# Minibinder design against a DUF2190 domain-containing protein

The target is a DUF2190 domain-containing protein from Mycobacteriales.

Target sequence: MTIGFKNPARDRYNDGSDITAQATAAVVGKTFATIAGDLTAEGLPTVKTAATGGNTVGVVKYDADAGEKVGVARGSSRVITVTAGGAITAGDEVAVGAGGKAVKAAEGAVVVGYSFNTVAAGADALVSLNR

Starting binder: HSMKDYLKEAKEIYEKVLEDDSIDVNDALYELKMVIKKTGKKDFAKRNSLIIKSIVDGNASKDDKLALMKEIIEEMEVLAAQ

Predicted complex (target, then binder):
Amino acid sequence: MTIGFKNPARDRYNDGSDITAQATAAVVGKTFATIAGDLTAEGLPTVKTAATGGNTVGVVKYDADAGEKVGVARGSSRVITVTAGGAITAGDEVAVGAGGKAVKAAEGAVVVGYSFNTVAAGADALVSLNR
Amino acid sequence: HSMKDYLKEAKEIYEKVLEDDSIDVNDALYELKMVIKKTGKKDFAKRNSLIIKSIVDGNASKDDKLALMKEIIEEMEVLAAQ
């Protein structure tokens, strides 16, 4: 109920939980996604694999092909697995790496979270998201 | 063939595409996909084959595709050291 408030903001999707998006290209679970374009006719956000060093909408929860719906994990309360694209030490700040993998953030990088664990390339980093 | 032999093949594909701008990076990614499948490391090969499909289907930049090749090779280096 928004009676009595001017210009109220509304939650578009479930607060504090995954969002459902449509993939515009194949996406892989445990990788970062980014917004690919406008909402679908159904009102779903569109996603594709995030670019190296880019912003992210969250973590893809499972594999999906182009045109399929996919869960995207979001929120600063989330710790979720992301495939590491290189060595990460526990406590490192994390950025988006190639293929949407998690990498240790370089100085000045767009930081999207930090790692709870130490992993080698190819292992799952436990990433505490900052968005 | 050993993991070190496959690592050498992967590095050669990567170095060739870095040296020669006329080589289609998508073709190099396909060659790399075939090399990683030959390793017999099923989880490694499956995950990275899907990621290659994702960035090709999503029309990632050449630089992102080259970065992915480099990261796959780094993962192969970890596997070869085990």

All structures and binding effects described here are computed predictions, not experimental results.

## N48→Y + E74→Y + V78→W

In the starting binder, N48 on helix 3 hydrogen-bonds to target K101. On helix 4, E74 grazes target G85, G86 and A121, and V78 rests on target A120. The variant underperforms badly in silico and is dropped. It has no reliable docked position. Aromatic rings may be too bulky here, though no single substitution can be blamed.

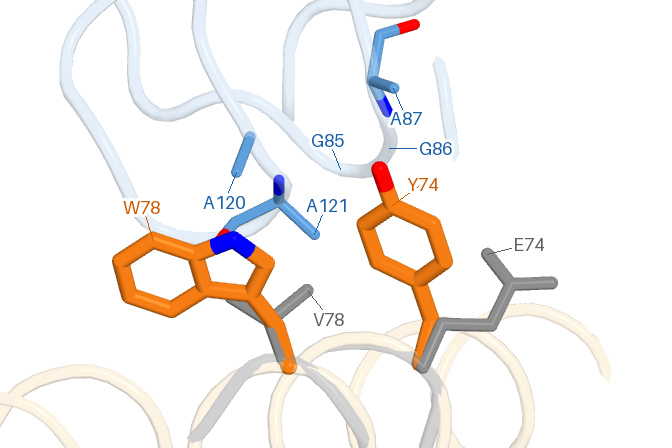
E74→Y and V78→W overlaid on the starting pose near target G85, A120 and A121, with old side chains gray, new ones orange and target residues blue. Only one of the repeated predictions is pictured each time, with dashes for its possible hydrogen bonds; some don't hold up in repeat predictions, and the text doesn't count them.

## K16→E

Binder K16, on helix 1, has no lasting contact with the target. Reversing its charge is predicted to be harmful, so the starting design remains the incumbent. E16 makes no stable contact either, and the interface does not explain the loss.

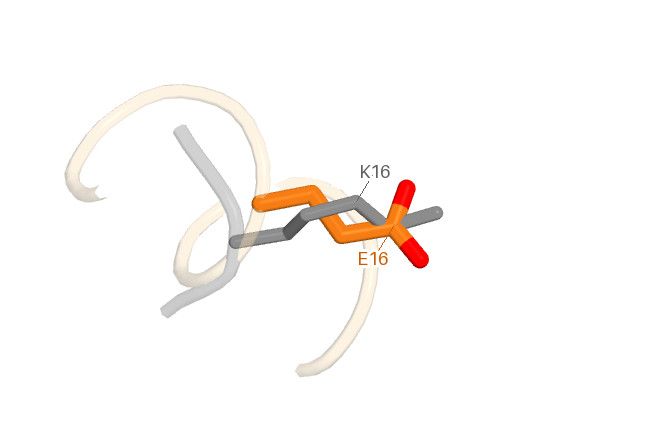
K16→E, with no target residue near enough to draw.

## D64→E + E71→Q

Both positions are on binder helix 4. D64 touches target A51 and hydrogen-bonds to T52, while E71 lies against target G85 and A98 and bonds to the A98 backbone. The pair comes out ahead in the prediction and becomes the incumbent.

E64 packs against both A51 and T52 and adds a bond to the T52 backbone. Q71 now hydrogen-bonds to the G85 backbone and K101, and binder I55 settles against target T49. Longer reach at 64 and an amide that can both donate and accept hydrogen bonds at 71 may each contribute.

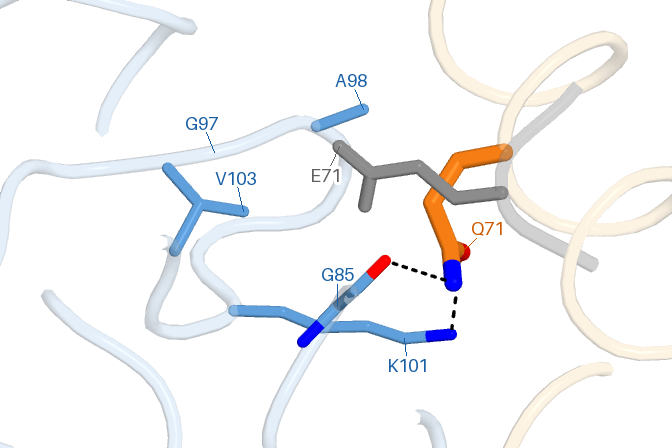
E71→Q beside target G85, A98 and K101.

## I51→Q

Binder I51, on helix 3, nestles against target V28, G99 and K101. Predicted affinity decreases sharply with glutamine, and the incumbent stays. The variant cannot be placed with confidence, perhaps because this version of the binder depends on isoleucine's nonpolar packing.

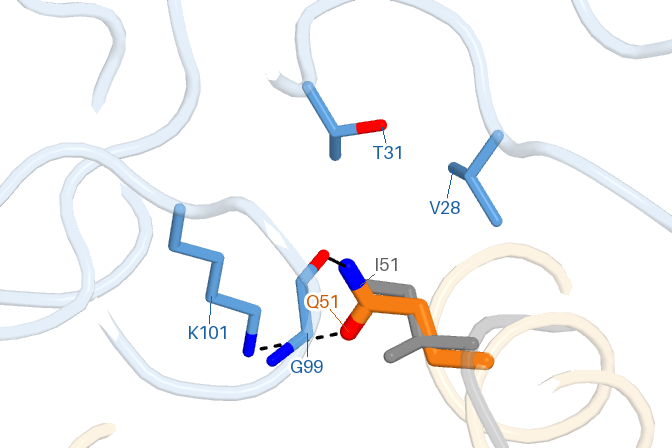
I51→Q among target V28, T31, G99 and K101.

## L50→I + S54→H + V78→D

On binder helix 3, L50 brushes target V28 and D63, and S54 hydrogen-bonds to target T49 and the A26 backbone. V78 only skims target A120 and A121. This combination falls far behind in the prediction and is discarded. No dependable complex emerges. Histidine may not fit where the small serine bonds, but the other substitutions could also be responsible.

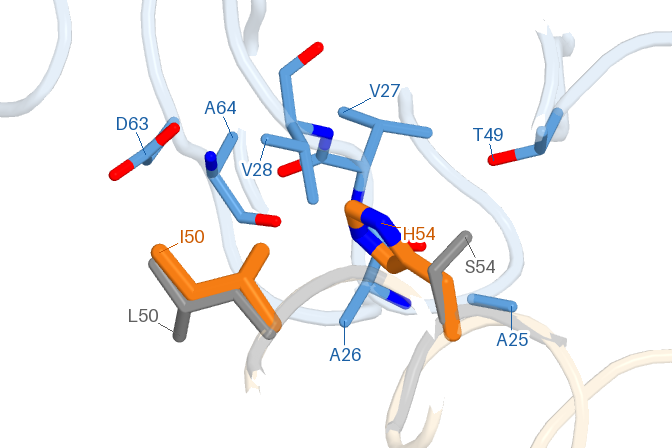
S54→H and L50→I overlaid on the incumbent's pose near target A26, V28, T49 and D63.

## K53→G + E64→N

Binder K53, on helix 3, touches target A26 and forms a salt bridge with D65, while E64 holds target A51 and T52. The variant is predicted to bind much more weakly and is not kept. Its placement is uncertain. Glycine removes the salt bridge and may loosen the helix, and asparagine lacks glutamate's reach and charge.

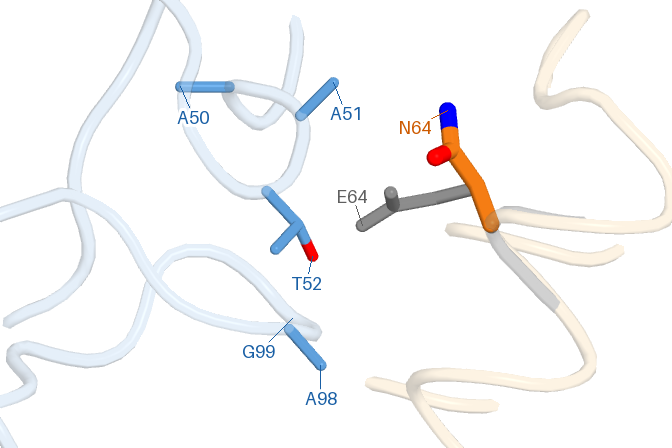
E64→N overlaid on the incumbent's pose near target A51 and T52.

## I51→L

This step swaps binder I51, which contacts target V28, G99 and K101, for its isomer. The substitution is predicted to be very harmful, and I51 stays. No convincing binding mode is found. Since leucine is similarly hydrophobic, side-chain shape probably matters here.

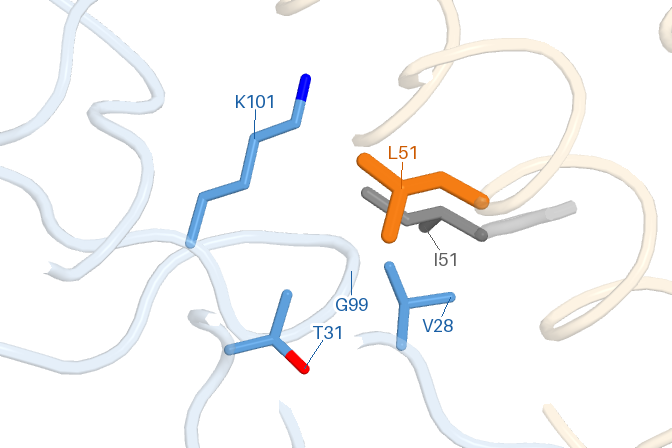
I51→L among target V28, T31, G99 and K101.

## A28→S + K46→R

Neither binder A28 on helix 2 nor K46 on helix 3 touches the target consistently. The variant outperforms the incumbent in silico and replaces it.

S28 still makes no steady contact, but R46 forms a salt bridge with target D63. Arginine's long, broad charged group is a plausible source of the gain, though it is not tested alone. Elsewhere, binder Q71 trades its bonds to target G85 and K101 for one to the A98 backbone, V78 packs against target A120, and K53 loses its bridge to target D65.

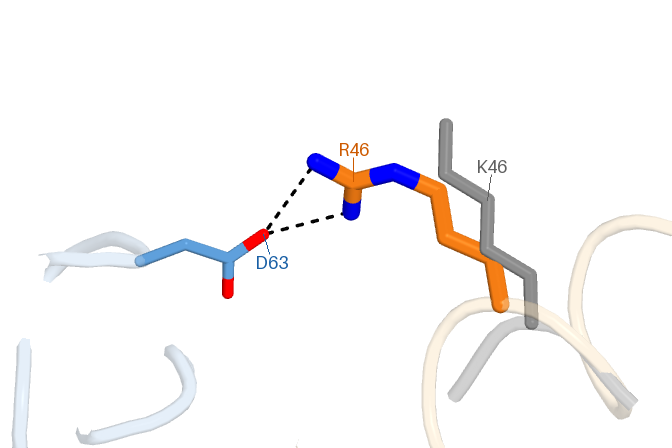
K46→R beside target D63.

## E64→A

Binder E64 packs against target A51 and T52 and hydrogen-bonds to both the side chain and backbone of T52. With alanine, predicted affinity decreases steeply, so E64 is retained. The variant has no trustworthy pose, suggesting that the bonds to T52, which a methyl group cannot make, anchor helix 4.

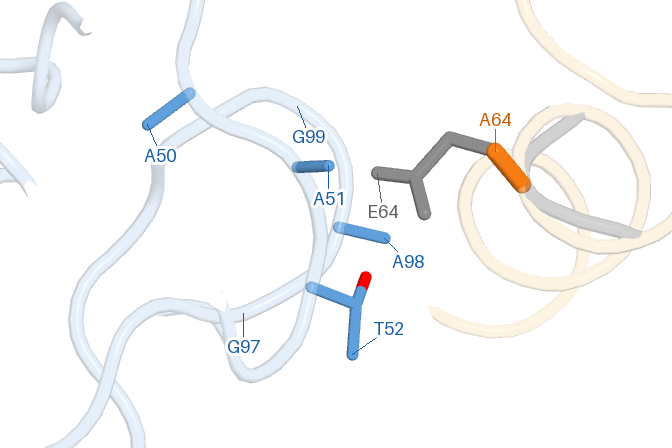
E64→A overlaid on the incumbent's pose near target A51 and T52.

## E75→D

On binder helix 4, E75 forms a salt bridge with target K101 and lies against A121 and G122. The shorter acid comes out far behind in the prediction and is set aside.

D75 keeps the bridge and the A121 contact but loses G122. Binder K53 regains its bridge to target D65 but leaves A26, E64 stops packing against target T52, and Q71 loses its bond to target A98. Reaching K101 with a shorter side chain may pull the rest of the interface out of position.

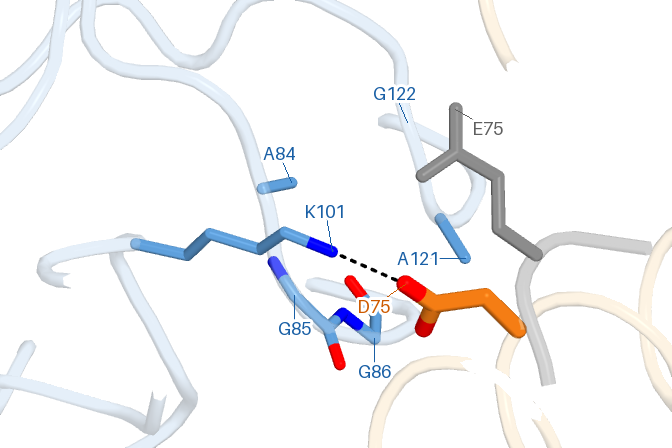
E75→D near target K101, A121 and G122.

## K53→F + Q71→E

Binder K53 rests on target A26, while Q71 contacts target G85 and A98 and bonds to the A98 backbone. Together the substitutions underperform heavily in silico, and the incumbent stands. The docking is unreliable. E71 is compatible with a docked pose in the starting design, which casts some suspicion on the phenylalanine, but the effects are not separated.

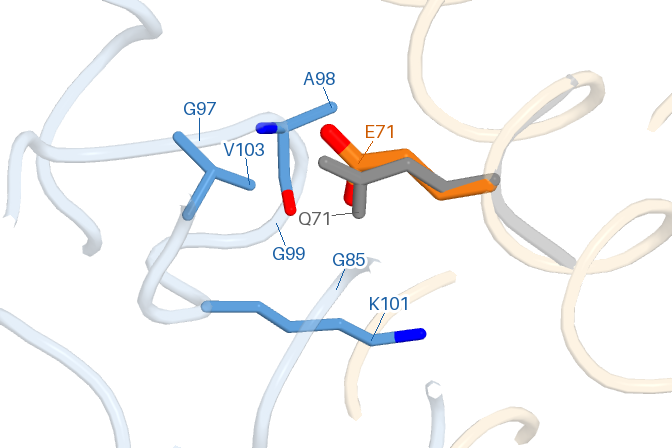
Q71→E overlaid on the incumbent's pose near target G85, A98 and K101.

## D57→E

Binder D57, on helix 3, makes only glancing contact with target A25. The substitution is predicted to be helpful and is carried forward. E57 packs against A25 and hydrogen-bonds to the target A26 backbone, while binder K53 recovers its bridge to target D65. The extra methylene probably brings the carboxylate within reach of this loop.

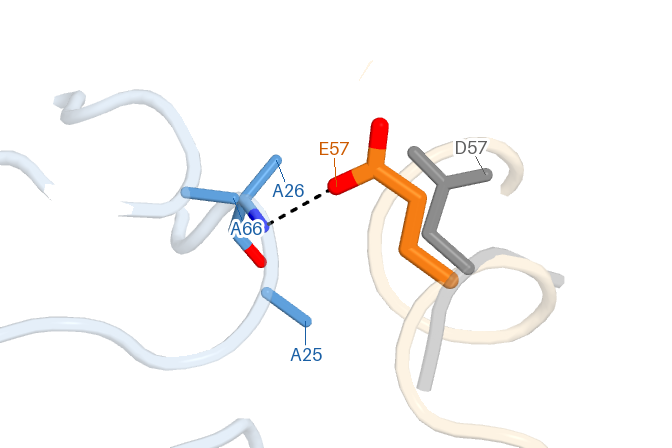
D57→E near target A25, A26 and A66.

## D24→N + I51→Q + G58→E

Binder D24 lies in a loop without steady target contact. I51 now packs against target V28, T31 and G99, and G58 on helix 3 just reaches target A25 and K48. Much weaker binding is predicted, so the incumbent is unchanged. With no credible pose, there are no contacts to show which substitution does the damage.

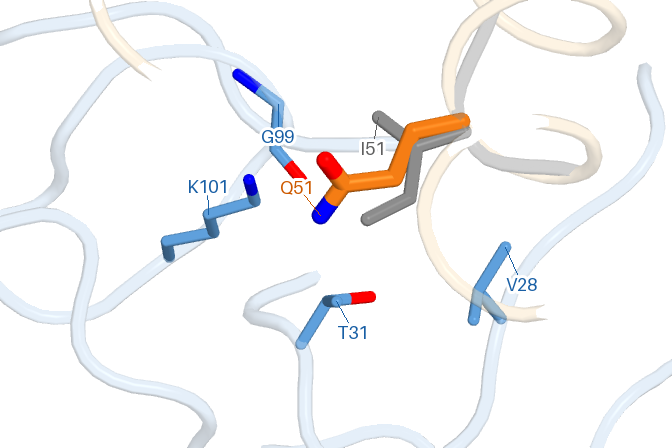
I51→Q overlaid on the incumbent's pose near target V28, T31, G99 and K101.

## S54→I + E74→D

Binder S54 hydrogen-bonds to target T49 and the A26 backbone, and E74 lightly touches target G85 and A121. The pair is predicted to be strongly harmful and is dropped. The binder finds no well-defined position. As with histidine, a larger residue at 54 may crowd the site, and isoleucine has no hydroxyl to bond with. Neither replacement is tested alone, however.

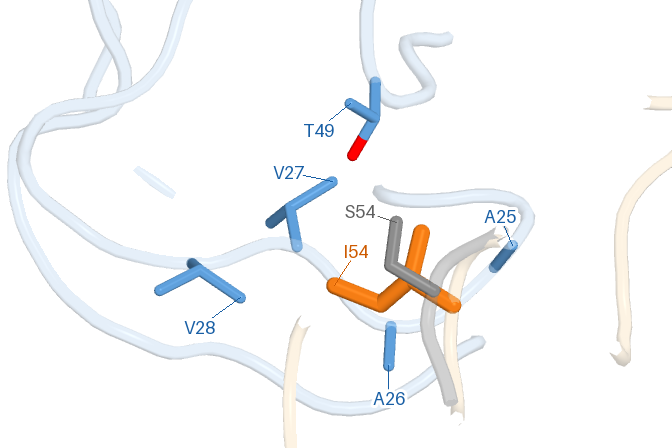
S54→I overlaid on the incumbent's pose near target A26, V28 and T49.

## N26→D + I51→Q + G58→E

Binder N26, on helix 2, has no persistent target contact. I51 sits against target V28, T31 and G99, and G58 grazes target A25 and K48. Predicted affinity increases, and this variant becomes the incumbent.

Q51 packs against V28, G99 and K101 and hydrogen-bonds to the G99 backbone. E58 bonds to both the side chain and backbone of target T49, while D26 stays out of contact. Binder S54 adds packing against target A26 and Q71 bonds to K101 again, although I55, E57 and L68 lose packing.

The previous variant with Q51 and E58 differs only in carrying D24→N instead of N26→D. These polar substitutions therefore seem to depend on positions outside the interface, possibly through charge or folding; the contacts do not say how.

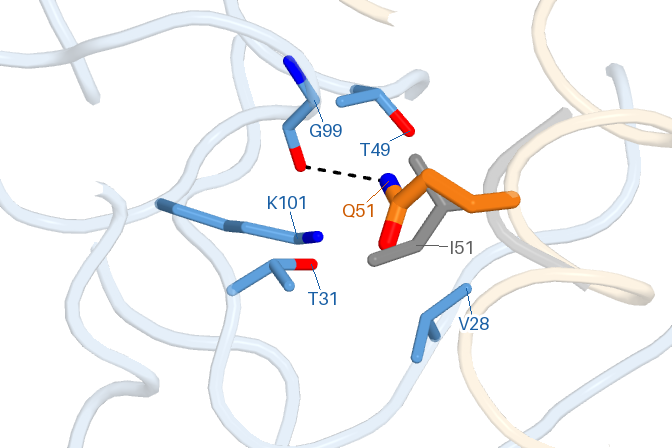
I51→Q near target V28, T31, T49, G99 and K101.

## D26→N + E58→G + E64→D

Binder D26 has no steady target contact, E58 bonds to target T49, and E64 packs against target A51 and T52 while bonding to T52. Restoring the starting residues puts the variant far behind in the prediction, and it is not adopted.

G58 loses the T49 bonds, and D64 keeps the T52 bonds but not the packing. Binder Q71 shifts from target K101 to A98, E57 regains target A25, and R47 is no longer close to the like-charged K101. The lost bonds and packing probably outweigh these gains, though N26 may also contribute.

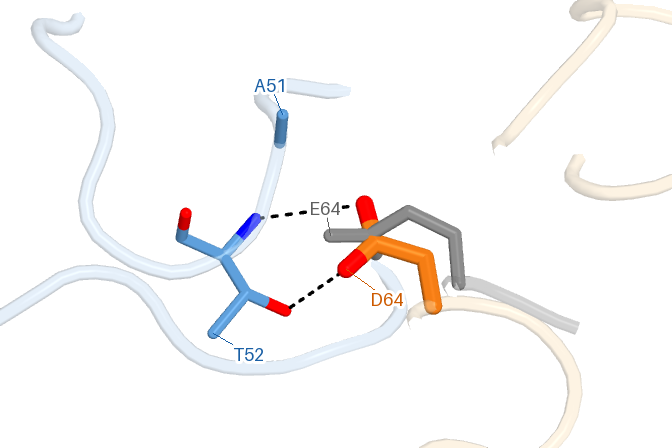
E64→D beside target A51 and T52.

## The resulting design

The best design carries N26→D + A28→S + K46→R + I51→Q + D57→E + G58→E + D64→E + E71→Q. It is predicted to bind far more tightly than the start, with a confidently modelled interface.

Final binder: HSMKDYLKEAKEIYEKVLEDDSIDVDDSLYELKMVIKKTGKKDFARRNSLQIKSIVEENASKDEKLALMKQIIEEMEVLAAQ

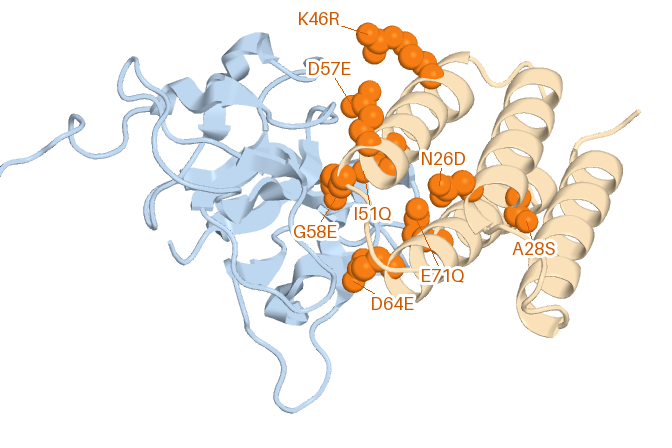
The whole complex, with the target pale blue, the binder pale orange and side chains that differ from the start as orange spheres.

## What this target wants from a binder

The predictions favor an interface on binder helices 3 and 4, with polar side chains long enough to reach the target's backbone and threonines. Glutamate suits binder positions 57, 58 and 64, which bond to target A26, T49 and T52 respectively. Target K101 is a hub for binder N48, Q51, Q71 and E75, while binder R46 and K53 pair with target D63 and D65. Small S54 bridges target A26 and T49, and L50 and V78 supply modest nonpolar packing.

Position 51 is sensitive: isoleucine serves in most backgrounds, leucine is disfavored, and glutamine comes out ahead only alongside D26 and E58. The predictions argue against shortening E64 or E75 and, less certainly, against bulk at 54 or aromatics at 48, 53, 74 and 78, all tested only in combinations. Charges away from the interface also deserve care, since K16→E alone lowers predicted affinity.